Client: My target is a bacterial VOC family protein: MQKDERGGTQVVYPFLRYADAPAAIDWLVTAFGFEKHAVHADGAGGIAHAQLTLGTGMVFVSSMRGDARERPPGDLNFDGGISIYVEDVDGHFERAQAAGAEIISVPVDQPYGARDYACRDPEGNLWSFGNYHP

The starting design is an 83-residue minibinder: GMLLPFEYRSKKGKWLEFAIIVKNEKEAQKFEKAFKKIAEAFDNGASEEEVKKLKKELEKEMNPKEQRIFAAAYQVIKRALLN

The predicted pose of the binder on its target:
Amino acid sequence: MQKDERGGTQVVYPFLRYADAPAAIDWLVTAFGFEKHAVHADGAGGIAHAQLTLGTGMVFVSSMRGDARERPPGDLNFDGGISIYVEDVDGHFERAQAAGAEIISVPVDQPYGARDYACRDPEGNLWSFGNYHP
Amino acid sequence: GMLLPFEYRSKKGKWLEFAIIVKNEKEAQKFEKAFKKIAEAFDNGASEEEVKKLKKELEKEMNPKEQRIFAAAYQVIKRALLN
């Protein structure tokens, strides 16, 4: 999510599946400030593949396929959620709160020298936004 | 490069999904096999120390660039599935 020279090139990308991916993409744009880098419809009202960016970070989004191999609802979380870098943590928090994100923790300064907050999106995925400097 | 998505559902109901970019299908197969072995080891209750030994064995078949990708993915898998 940071510049390549700081810790190398981003090599692992979060991959998110939504029951209503078109609505989720619109919400992620409004609430979190993601930009649509690419969006490919699946021809059935869903999303085959989408790439969303926030700053230098990228996440991938697709529709759920609806078979038994798909993730259970609400269990996309790593311990601590999907972590995304943002420079203005408080401003980002206010935007997310205004758009209806479920706030899990408000912005706080952490002992490791960063400020972050956490929330859930409308389908229950856990997100963490912060300005961690290693 | 080509996109390699990886997904894993743990016995405890945790879900892990991410993607990497790989050079070709041979590299994709190598990573997919390695990720699955690491994920299953954590899911079956192996300690971090035990899984680090497995990681070292798997790295023997990887060049330095592949090892960097694998190290990043390892941390993601560990965060999701350890404990």

How does it sit?

Consultant: All structures and binding outcomes here are predictions from modelling, not measurements. The binder's second strand lies along the target: A19 forms a backbone hydrogen bond with target Y13, F18 and I20 touch target V12, and E17 pairs with target R17. Its first strand and third helix add hydrophobic contacts. This design is our first template.

Client: What does P5E do in the binder's first strand?

Consultant: Predicted binding is much stronger. Proline has no lasting target contact, whereas glutamate lies against target F15 and takes over the salt bridge to target R17 from binder E17. Charge pairing and a more regular strand probably both help. This candidate becomes the template.

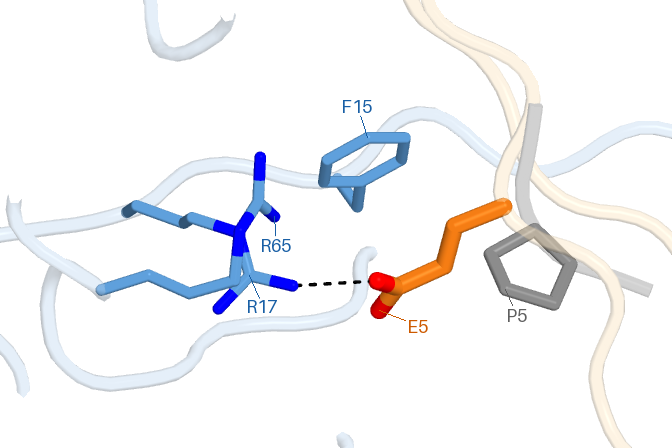
P5E with target F15, R17 and R65, showing the old side chain in gray, the new in orange and target residues in blue. The close-ups each come from a single predicted structure, whose polar contacts are dashed; only those that persist from model to model count as bonds in the text.

Client: And L16I, in the second strand?

Consultant: It ranks about the same. Leucine's contact with target F78 disappears, as does binder W15's backbone bond to F78, while W15 gains target N77. The loop seems to tolerate some rearrangement. The template keeps leucine.

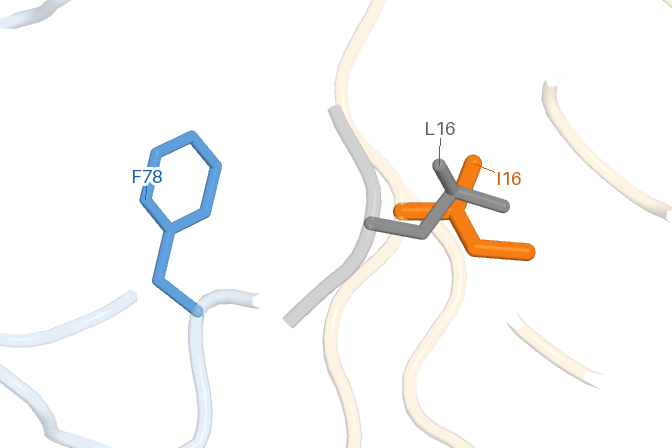
L16I beside target F78.

Client: How about A19V, further along that strand?

Consultant: The modelled interaction gets far weaker. Valine retains alanine's backbone bond to target Y13 and contact with F60, adding side-chain contacts with Y13 and F15. But binder L16 and W15 lose their links to target F78, suggesting that the extra bulk displaces the strand.

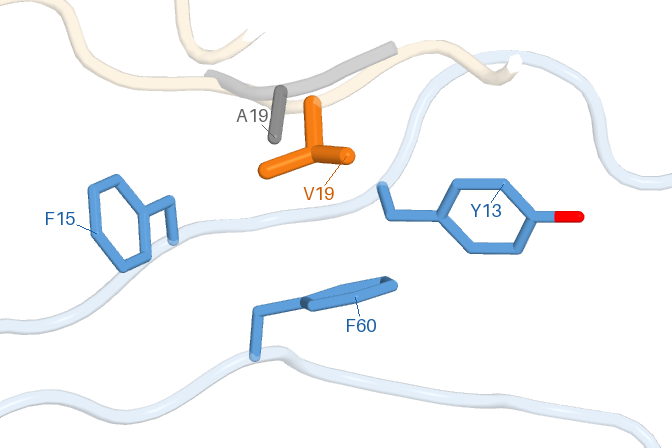
A19V with target Y13, F15 and F60.

Client: What happens with S10G, in the first strand?

Consultant: It ranks far lower, and the model cannot place the binder reliably. Serine has no persistent target contact to lose, so glycine's flexibility may be loosening the binder's own fold.

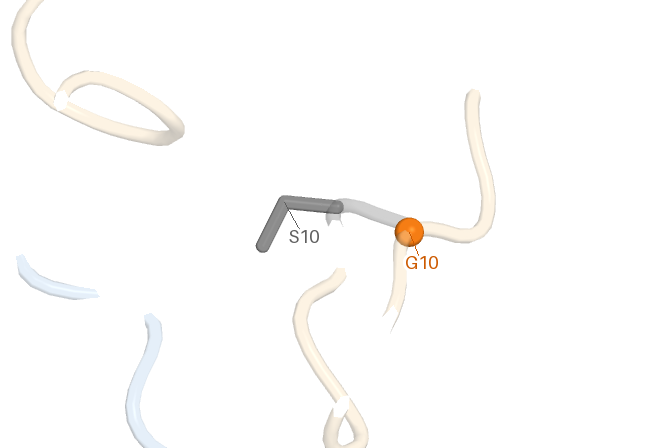
S10G, with no target residue near enough to draw.

Client: And E7R, on the same strand?

Consultant: This candidate ranks higher and becomes the template. Arginine keeps the contact with target F15 and reaches R69, but gives up glutamate's salt bridge to target R65 and sits near the like-charged R17. The gain may be indirect: binder K14 now pairs with target D79, and binder W15 meets target D75.

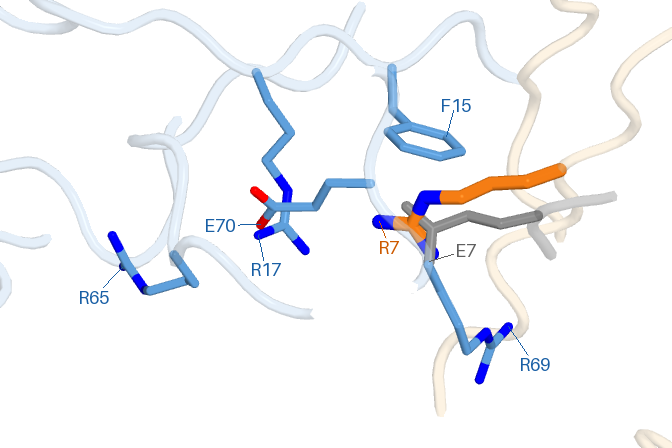
E7R with target F15, R17, R65, R69 and E70.

Client: What about E17L, in the second strand?

Consultant: Predicted binding is much weaker. Leucine still touches target F15 but loses glutamate's salt bridge to target R71, and binder W15 lets go of target D75. That charge pair probably helps hold the target loop in place.

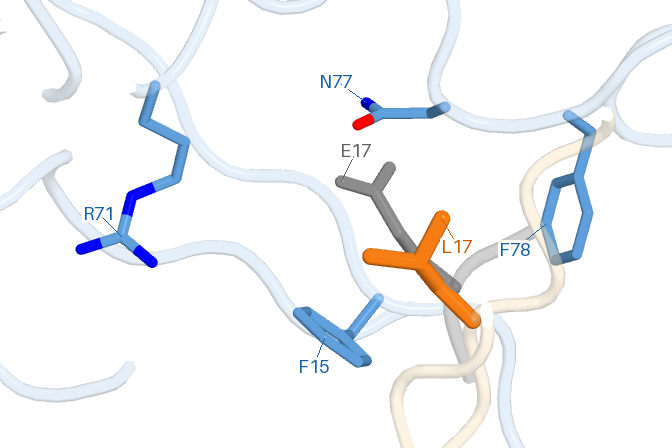
E17L with target F15, R71, N77 and F78.

Client: How does F6Q fare, in the first strand?

Consultant: Far worse in the ranking. Phenylalanine only grazes target F15, and glutamine makes no lasting contact. Binder K14 also loses target F78. These changes explain little; perhaps the ring supports the binder's fold.

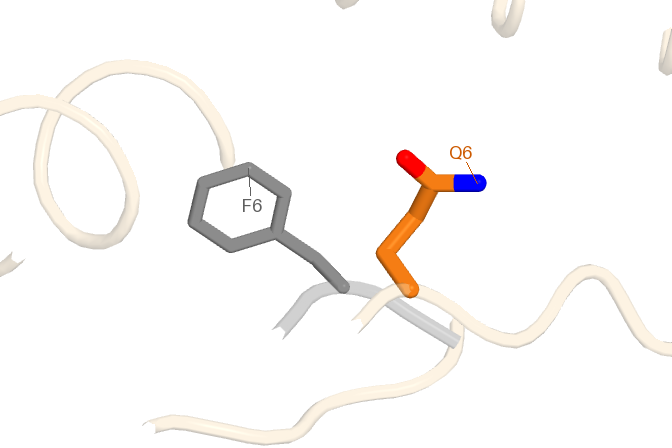
F6Q, with no target residue within drawing range.

Client: And E32Y, in the first helix?

Consultant: It is predicted to destabilize the complex greatly. Neither side chain consistently touches the target, and binder E5 even gains a salt bridge to target R65, so the contacts leave this unexplained.

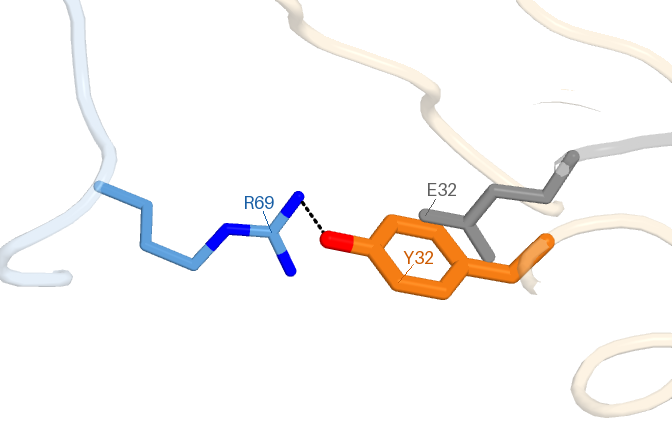
E32Y with target R69.

Client: What does K14D do in the second strand?

Consultant: The ranking is essentially unchanged. Lysine touches target L76, N77 and F78 and pairs with D79, while aspartate keeps only F78. That salt bridge therefore looks dispensable, though the template retains lysine.

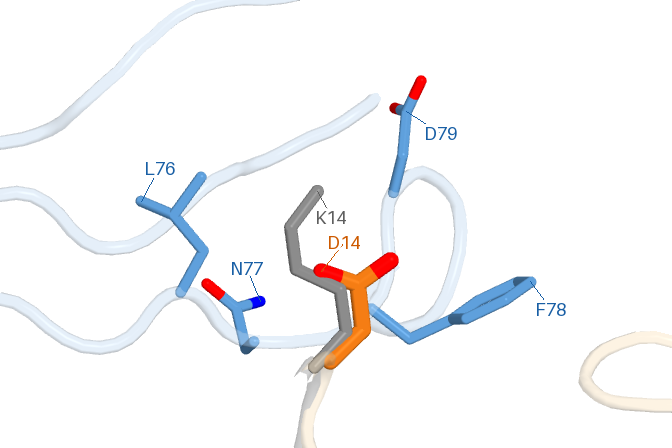
K14D with target L76, N77, F78 and D79.

Client: What about I69W, in the third helix?

Consultant: The modelled interaction weakens sharply. Both side chains touch target V11, and binder A72 now joins in, but binder I21 loses target Y13. The large ring may push the neighbouring strand out of position.

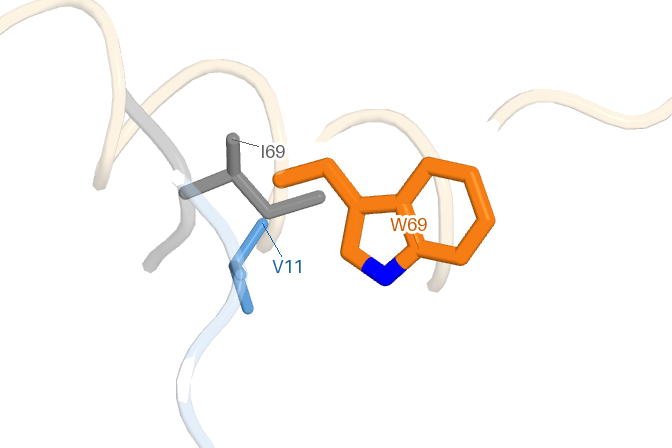
I69W beside target V11.

Client: And F18S, in the second strand?

Consultant: It ranks far worse, with no dependable placement on the target. Phenylalanine rests against target V12, and a small polar serine probably cannot replace that hydrophobic surface.

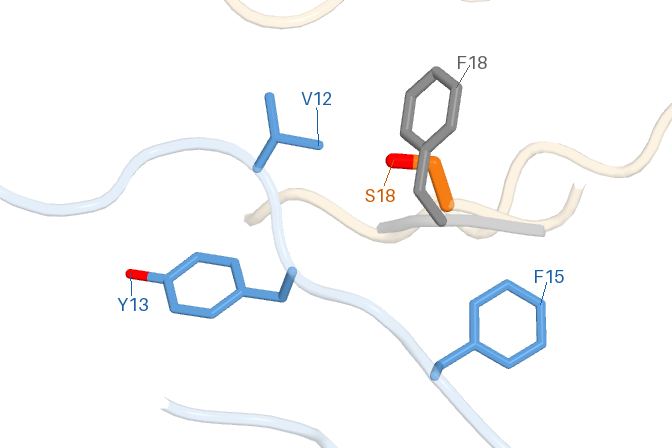
F18S laid onto the template's pose, with target V12, Y13 and F15.

Client: How about W15Y, on that strand too?

Consultant: Predicted binding is far weaker. Tryptophan spans target E70, R71, P72 and D75, hydrogen-bonds to D75, and makes backbone bonds with L76 and F78. Tyrosine still touches R71, P72 and D75, but those bonds give way to a backbone link with N77. Binder R7 and E17 also lose target F15. The larger indole seems to fit this loop better.

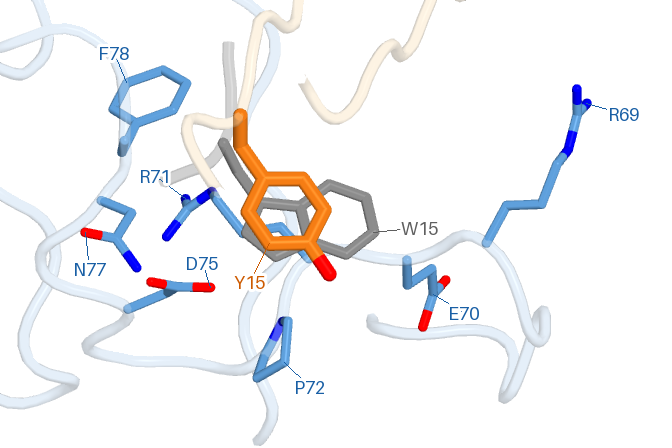
W15Y with target R69, E70, R71, P72, D75, N77 and F78.

Client: What happens with E5F, in the first strand?

Consultant: The candidate ranks much lower, and its position on the target is uncertain. Glutamate touches target F15 and pairs with R17. Phenylalanine could offer packing but no charge, which suggests that the acid matters.

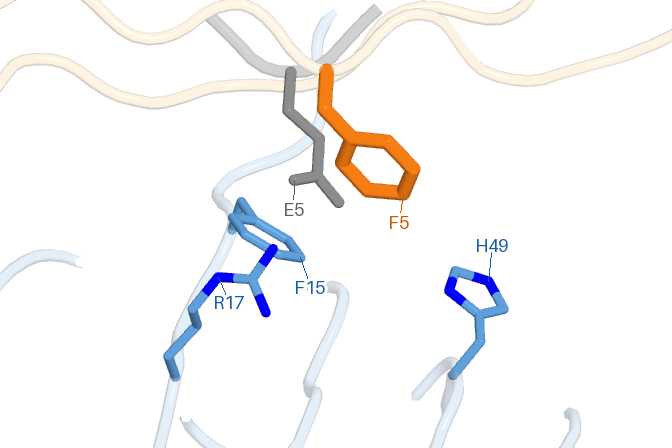
E5F with target F15, R17 and H49.

Client: And A72V, in the third helix?

Consultant: The modelled interaction gets weaker. Alanine only brushes target V11 and V12, while valine makes fuller contact with both, yet binder W15 loses its packing against target D75. Added bulk may shift the binder here.

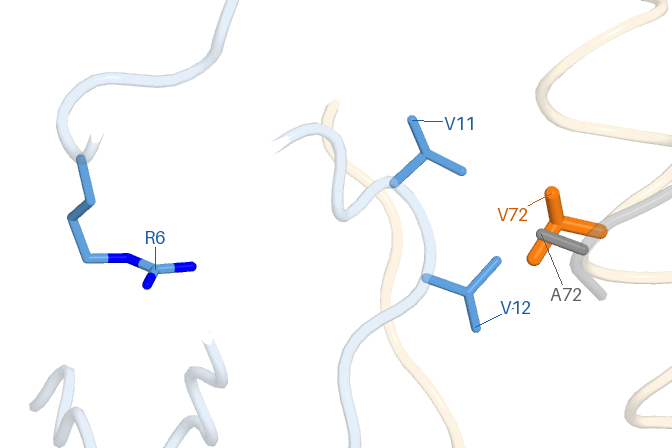
A72V with target R6, V11 and V12.

Client: What about K14L, in the second strand?

Consultant: It ranks lower. Leucine touches target N77, F78 and D79 but loses lysine's L76 contact and salt bridge. Since aspartate manages without those, a likelier cause is the shift in binder W15, which trades its backbone bond with target F78 for one with N77.

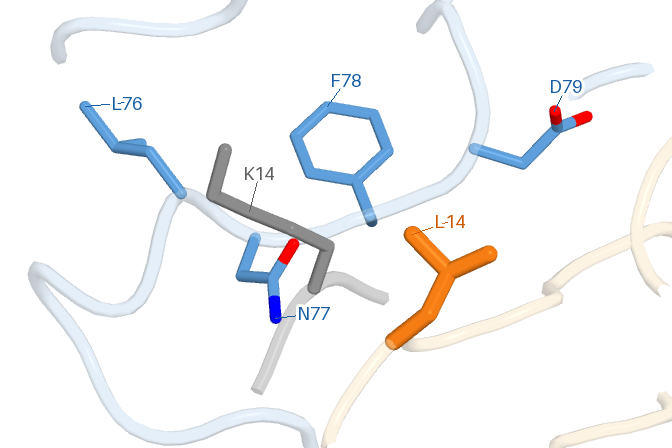
K14L with target L76, N77, F78 and D79.

Client: And E5P, restoring the starting residue?

Consultant: It is predicted to destabilize the complex severely, leaving no trustworthy pose. Proline lacks both the charge to pair with target R17 and a backbone NH for strand bonding. Glutamate thus appears to matter with binder R7 present too.

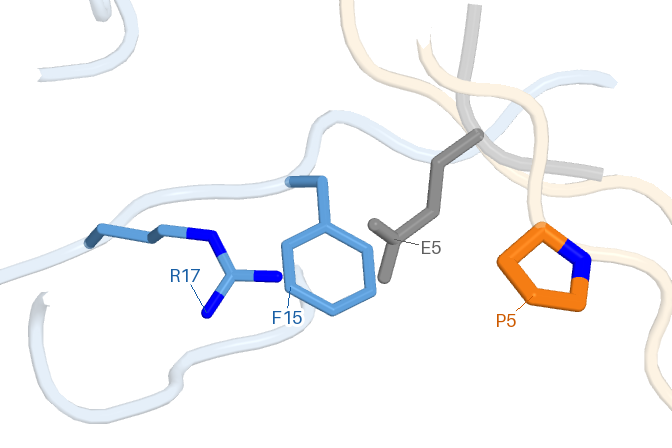
E5P with target F15 and R17.

Client: Which design comes out best overall?

Consultant: P5E/E7R, which ranks far higher than the start and has a confidently predicted interface. Its sequence is: GMLLEFRYRSKKGKWLEFAIIVKNEKEAQKFEKAFKKIAEAFDNGASEEEVKKLKKELEKEMNPKEQRIFAAAYQVIKRALLN

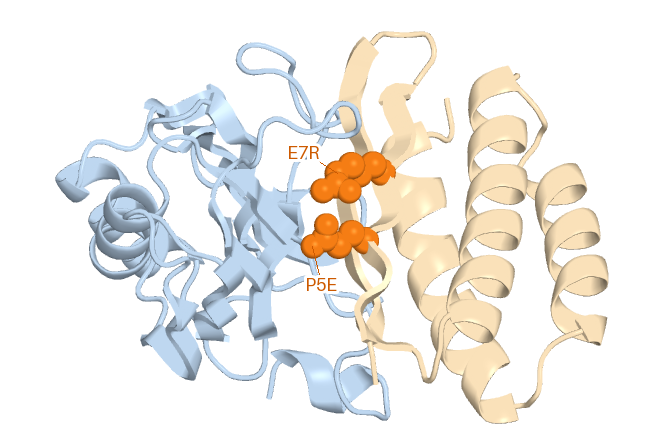
The final complex, with the target pale blue, the binder pale orange and the P5E/E7R side chains as orange spheres.

Client: So what does this target want from a binder?

Consultant: The predictions favor a strand running along target V12 and Y13, with hydrophobic F18, I20 and I21 around a small A19. They favor acids at binder positions 5 and 17, facing target R17 and R71, and tryptophan at 15 to hold the loop from target E70 to F78. Arginine outranks glutamate at binder position 7, while lysine or aspartate suits 14 better than leucine.

They disfavor extra bulk at binder positions 19, 69 and 72, even where it adds contacts, and proline or phenylalanine at 5. Binder F6, S10 and E32 are best kept too: they hardly meet the target, yet the mutation tried at each makes predicted binding much weaker.